# Mutating a minibinder against Pseudomonas cytochrome c-551

Target, cytochrome c-551: MAEDLQPTLQRYACTACHQPAVKIVGPSWQEIAAKYRDGSKSPEQLGQSIKAGSTGQWGPVPMPPQAQVSDTDLKAISQWILSQQP

Starting 72-residue minibinder: SPADRRLAILQTEFAEIIGLYQQGDDDRRRLIVRRLRRLVEVIRRAMSSDHEEMRRFYRNALEVYEEWRAEQ

Predicted complex (target, then binder):
């Protein structure tokens, strides 16, 4: 179960807005992981936020809904995001 | 700052374009790619040498545009 999610992230265009360590449009993967390190969102809760989209959680730029991401991939992406380290 | 507000406005339009492309069919995607091209030009004109975030955003937006254009 290699954790190489880059093809999946690319296929869904997540990398258009999210990078590993540097903010471009949305928070970096490391910023998201750091915010939820206290356990305030589970992978399932993060996945629901991704699917529904968000406004105001990270500043004024909204994240569009991601209804196109399969439930299987959504779980893998959410777990992958929460595992990111500096 | 005025530059930070400009950046957020352009990033918001970019996020909308990404969302529309993710969910669009082939015809809508062609129109969306043209919209992205116009946005990339606006970002380019908004760049300055002392606003690194805008420069990173420009390079990223240009790269996405070139990728999507090649897919059309």

The site on the target combines a helical patch around Ala16 and Cys17, a hydrophobic loop carrying Val22, Ile24 and Val25, and a proline-rich loop from Pro60 to Gln68. The binder meets it with helices 1 and 3. None of these binders has been made or assayed, so every structure and outcome is a prediction.

Each design is built from the running best, initially the starting sequence, and its mutations carry forward only where I say so.

## Around the Ile24 loop and Ala16

Our model estimates that Glu53Phe/Arg56Phe greatly diminishes binding. On binder helix 3, Glu53 grazes target Lys23, while Arg56 lies against target Val22 and Ile24. Two phenylalanines might seem suited to this greasy loop, but the variant has no reliable docked arrangement, and neither mutation can be blamed alone.

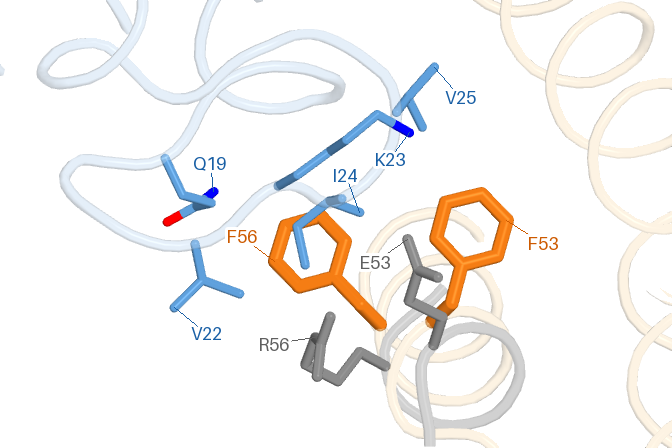
Glu53Phe/Arg56Phe laid onto the earlier pose, with old side chains gray, new ones orange, and target residues, including Val22, Lys23 and Ile24, blue. These views use one predicted model apiece and draw its polar contacts as dashes; the text goes by what most predictions agree on, which may be fewer bonds.

Status of Phe14His: predicted affinity falls far below the running best. Phe14, on binder helix 1, nestles against target Ala16, Cys17 and Val25, whereas the histidine variant cannot be placed with confidence. This particular interface may depend on that nonpolar packing.

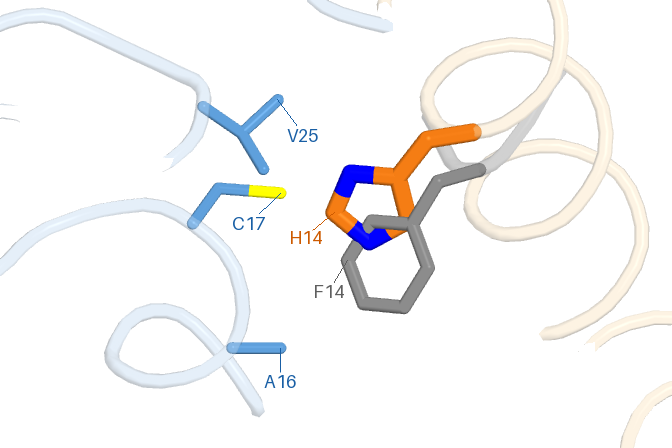
Phe14His overlaid on the earlier pose beside target Ala16, Cys17 and Val25.

Asn60His in the binder, compared with the running best, produces about equivalent predicted binding. Both helix 3 side chains hydrogen-bond to the backbone of target Ala16 and touch target Ile24. Histidine adds packing against Ala16, but binder Phe14 loses its own contact there, suggesting an even trade.

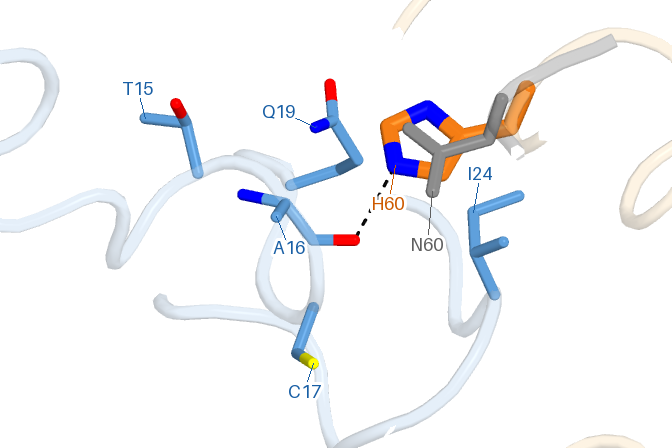
Asn60His with target Ala16, Cys17 and Ile24.

Relative to the running best, Gln11Trp/Arg56Phe makes the modelled interaction much weaker. Gln11, on binder helix 1, hydrogen-bonds to the backbone of target Ile24 while fitting against target Val25 and Val61. No trustworthy pose emerges for the variant. Tryptophan may be too bulky, though replacing binder Arg56 confounds that reading.

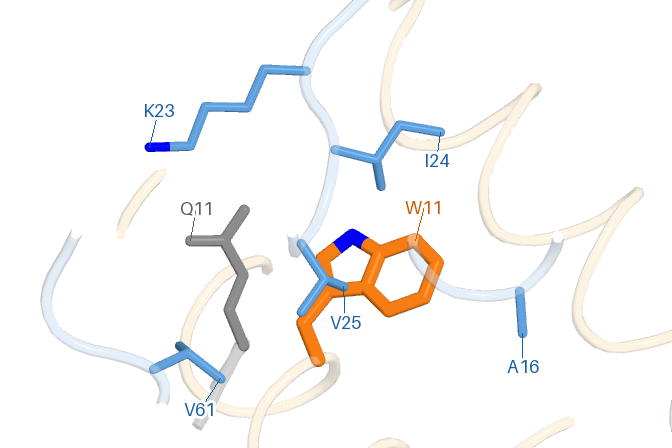
Gln11Trp with target Ile24, Val25 and Val61.

Carrying Gln11Leu/Glu67Ile, the modelled complex appears far less stable than the running best. Leucine cannot make binder Gln11's hydrogen bond, while Glu67 on helix 3 only brushes target Gln10. That makes position 11 the likelier culprit, but the mutations are paired and the new contacts are uncertain.

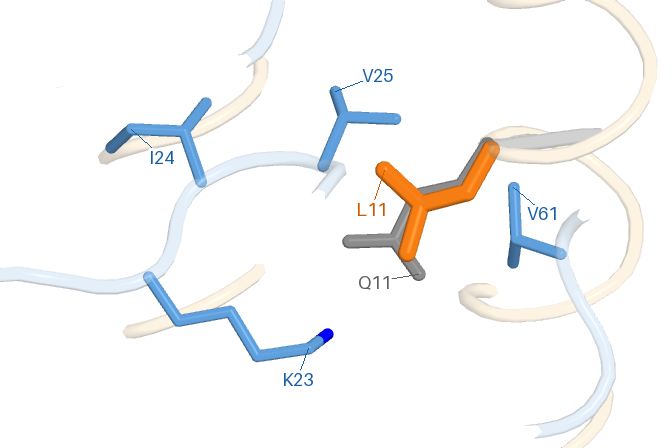
Gln11Leu superimposed on the earlier pose near target Ile24, Val25 and Val61.

## Along helix 1 and across to helix 3

Our model estimates that Gln22Ala leaves binding about unchanged. Binder Gln22 hydrogen-bonds to the target's Tyr12 backbone and Gln66, and leans on its Gln68. Alanine keeps only glancing contacts, while binder Ala15 gains one with target Pro64. Those hydrogen bonds may barely repay the cost of displacing water.

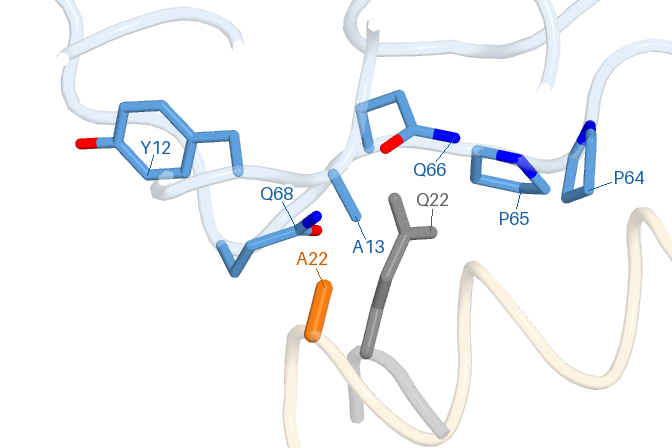
Gln22Ala with target Tyr12, Gln66 and Gln68.

Status of Thr12Tyr: computed affinity is diminished versus the running best. Threonine and tyrosine both rest against target Pro62 from helix 1. The larger ring finds no additional partner, and the contacts do not explain the loss.

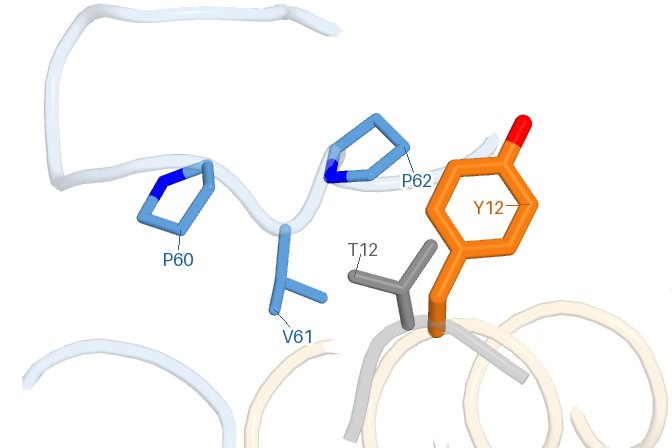
Thr12Tyr beside target Pro60, Val61 and Pro62.

Ala8Glu/Gln23Glu produces predicted binding on a par with the running best. Binder Glu8 reaches target Pro60, which alanine only skims, but position 23 loses its hydrogen bond to the target Pro65 backbone. Charged glutamate has no side-chain donor for a carbonyl. The effects may cancel, or both may be small.

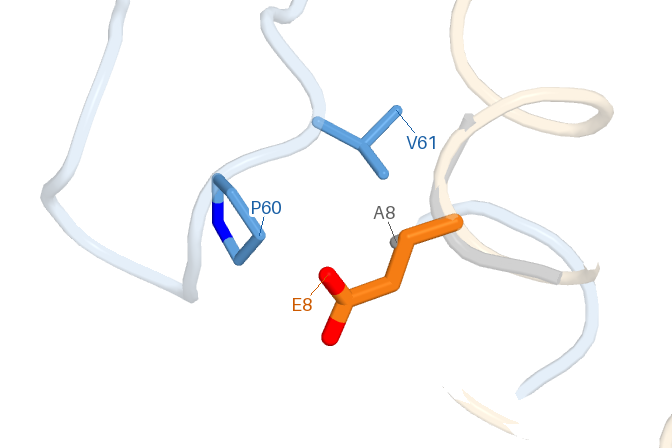
Ala8Glu beside target Pro60 and Val61.

Relative to the running best, Val64Tyr makes the predicted interaction neither stronger nor weaker. On helix 3, tyrosine keeps valine's packing against target Ala16 and adds a hydrogen bond to its backbone. Binder Ala8 and Ala15 gain proline contacts, but binder Gln22 swaps both hydrogen bonds for one to the target Arg11 backbone, possibly offsetting the gains.

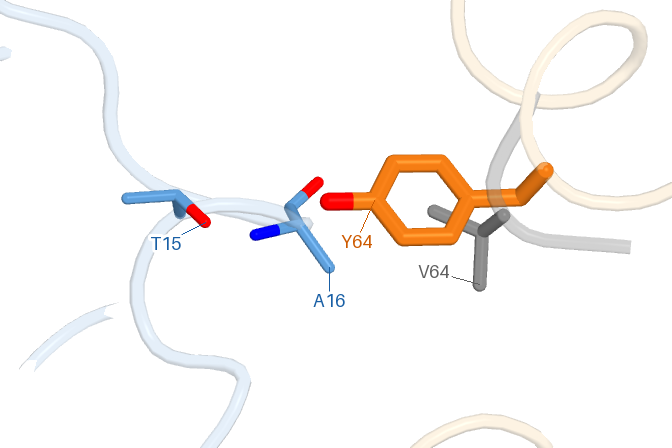
Val64Tyr with target Thr15 and Ala16.

With Gln11Ile, the computed complex appears much less stable than the running best, and no dependable pose remains. This single mutation isolates binder position 11. All three replacements lack glutamine's slim, flexible amide, so I infer that its fit and its bond to the target Ile24 backbone matter.

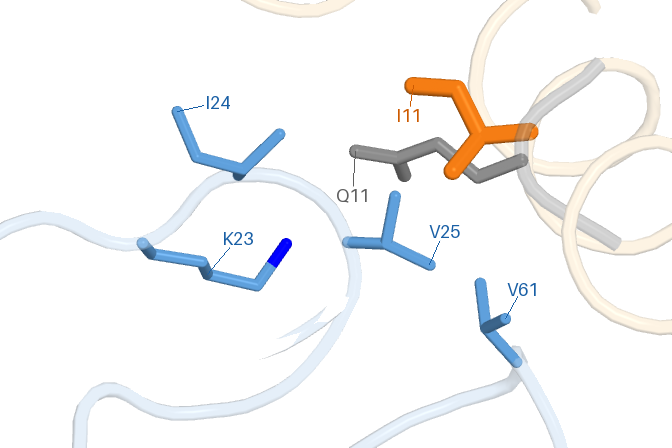
Gln11Ile laid onto the earlier pose near target Ile24, Val25 and Val61.

## The rim near Ala13 and Pro64

Our model estimates that Trp68Phe boosts binding, making this the running best. Trp68, near the end of binder helix 3, has no consistent target contact, whereas phenylalanine settles against target Ala13. The smaller ring may fit more easily beside that methyl group.

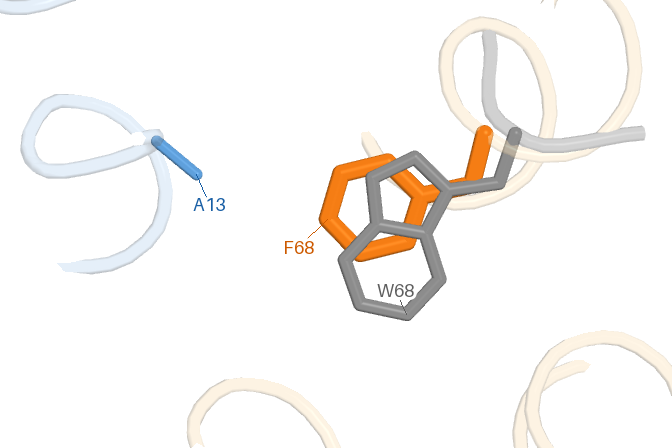
Trp68Phe next to target Ala13.

Status of Glu16Trp: predicted affinity improves over the running best, and the mutation is kept. Glu16 on binder helix 1 makes no lasting target contact, but tryptophan spans target Pro62, Pro64 and Pro65, and binder Ala15 also meets Pro64. Aromatic faces stack well on proline rings, which plausibly explains the gain.

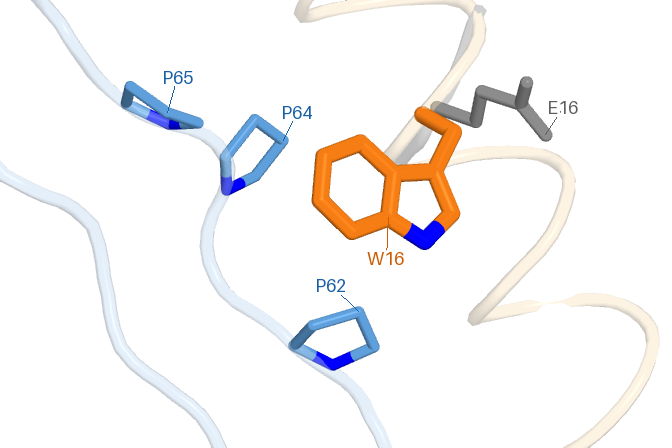
Glu16Trp with target Pro62, Pro64 and Pro65.

Asn60His, now compared with the updated running best, again produces equivalent modelled binding. It preserves the target Ala16 backbone bond and Ile24 contact, and adds packing on Ala16, while binder Ile18 reaches target Cys17. Extra contacts need not make a better design.

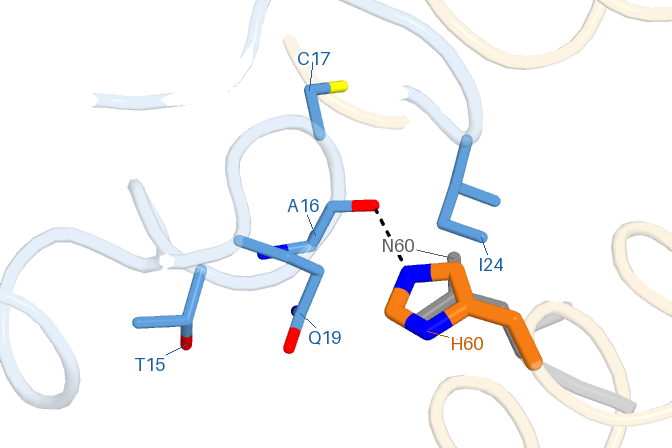
Asn60His beside target Ala16, Cys17 and Ile24.

Relative to the running best, Gly19Ala/Gln22Ala makes the predicted interaction stronger, and both mutations carry forward. Binder Ala19 presses against target Pro64, which glycine hardly reaches, while Ala22 gives up the bonds to target Tyr12 and Gln66. Binder Ala8 and Gln23 gain packing on target Pro60 and Gln68, respectively, but binder Trp16, Arg56 and Phe68 lose it on target Pro62, Val22 and Ala13.

Ala19 may help by filling space and steadying helix 1. Gln22Ala alone is neutral in the starting background, but Gly19Ala is never isolated, so the credit belongs to the pair.

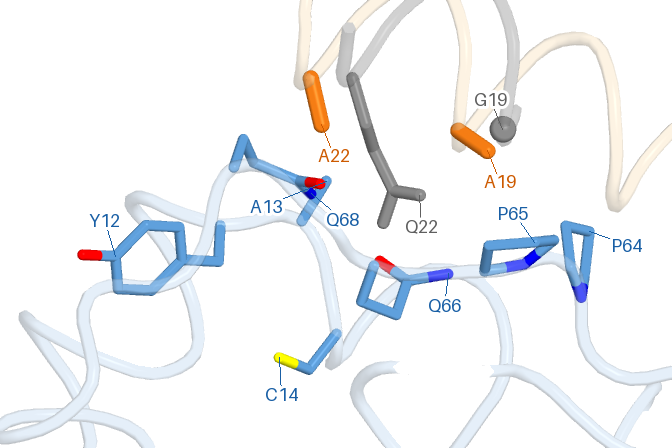
Gly19Ala/Gln22Ala with target Tyr12, Pro64, Gln66 and Gln68.

## Beside Pro65 and Gln68

Carrying Gln23Arg, the modelled complex appears about as stable as the running best. Binder Gln23 now hydrogen-bonds to both the target's Pro65 backbone and its Gln68, and also lies along Gln68. Arginine retains only the packing, so those bonds seem dispensable.

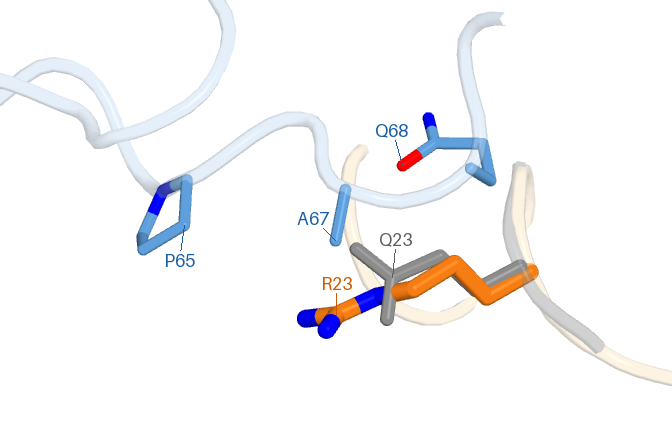
Gln23Arg with target Pro65, Ala67 and Gln68.

Our model estimates that Gln23Leu diminishes binding. Like arginine, leucine keeps only the packing against target Gln68, so lost hydrogen bonds cannot explain the difference. This rim position may prefer a water-friendly side chain, which also fits the glutamate tolerated in the earlier pair.

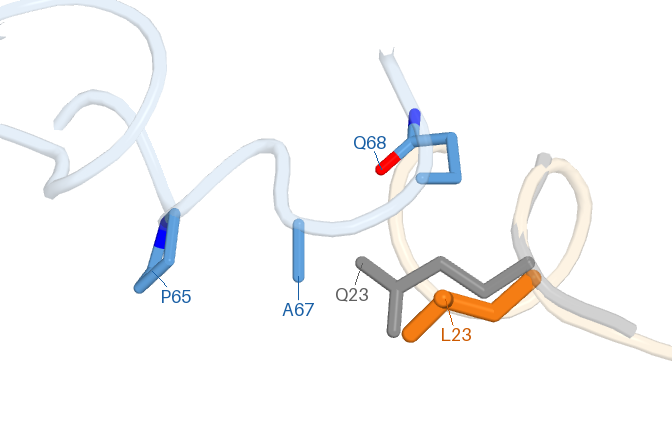
Gln23Leu beside target Pro65, Ala67 and Gln68.

## The Ala16 patch and the side of helix 1

Status of Phe14His in this background: predicted affinity is retained from the running best. Histidine keeps the target Val25 contact and exchanges packing on target Ala16 and Cys17 for a hydrogen bond to the Ala16 backbone. Binder Arg56 also regains target Val22. The accumulated mutations may now support a substitution that the starting binder cannot absorb.

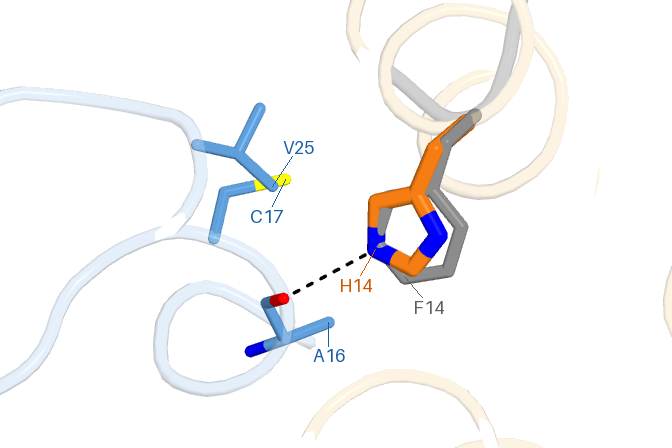
Phe14His with target Ala16, Cys17 and Val25.

Val64Asn in the binder, compared with the running best, produces far looser predicted binding. Valine covers target Ala16, and the asparagine variant has no convincing pose. Since tyrosine is tolerated in the starting background, this position probably needs nonpolar surface that a small amide lacks.

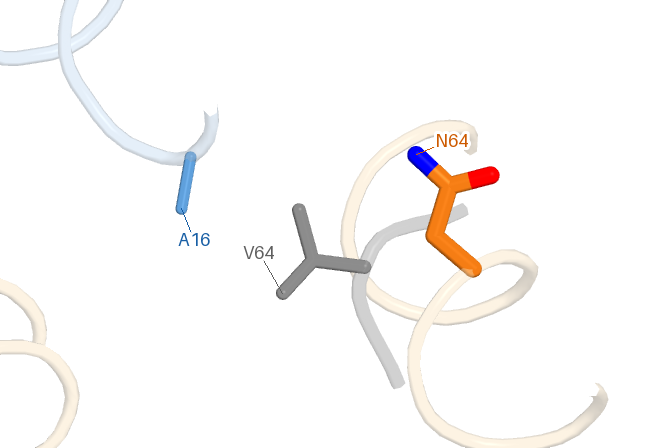
Val64Asn overlaid on the earlier pose beside target Ala16.

Relative to the running best, Leu20Asp makes the computed interaction neither stronger nor weaker. Neither side chain consistently touches the target from this helix 1 position, which probably explains why so large a chemical change matters so little.

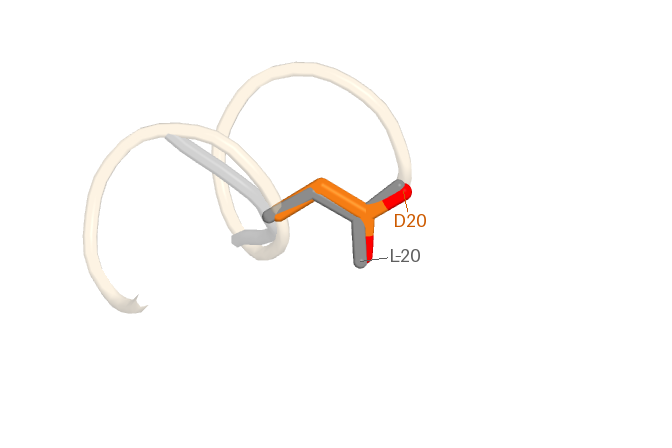
Leu20Asp, with no target residue close enough to draw.

## The whole interface

The best design carries Glu16Trp/Gly19Ala/Gln22Ala/Trp68Phe. It is predicted to be far better than the start, with a confidently modelled interface.

Final sequence: SPADRRLAILQTEFAWIIALYAQGDDDRRRLIVRRLRRLVEVIRRAMSSDHEEMRRFYRNALEVYEEFRAEQ

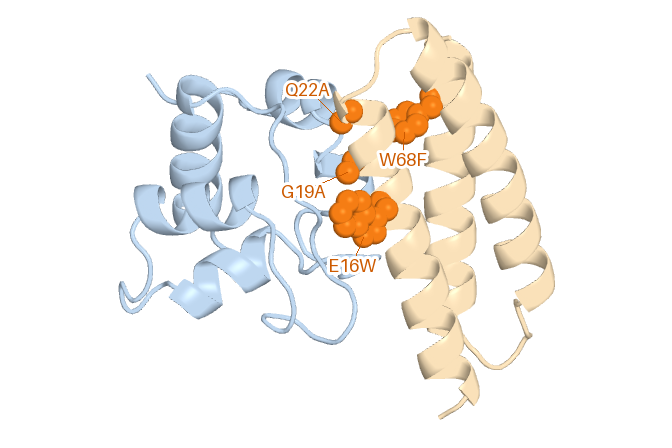
The final complex, with the target pale blue, the binder pale orange and side chains that differ from the start as orange spheres.

The predictions favor nonpolar packing around a few hydrogen bonds to the target backbone. Keep binder Gln11 for the bond to target Ile24, and asparagine or histidine at binder position 60 for the bond to target Ala16. Around these, binder Phe14, Ile18, Phe57 and Val64 cover the target's Ala16, Cys17 and Val25 surface, while binder Arg56 lies against target Ile24.

Along the target's prolines, they favor binder Trp16 amid small side chains at positions 8, 12, 15 and 19, with Ala19 supported only together with Ala22. Binder position 23 is best kept polar. Phenylalanine is preferred to tryptophan at 68, although its target contact does not persist.

They argue against hydrophobic replacements at binder position 11, tyrosine at 12, leucine at 23, asparagine at 64, and paired phenylalanines at 53 and 56. Histidine at 14 is tolerated only in the improved background, so recheck a mutation whenever the surrounding interface changes.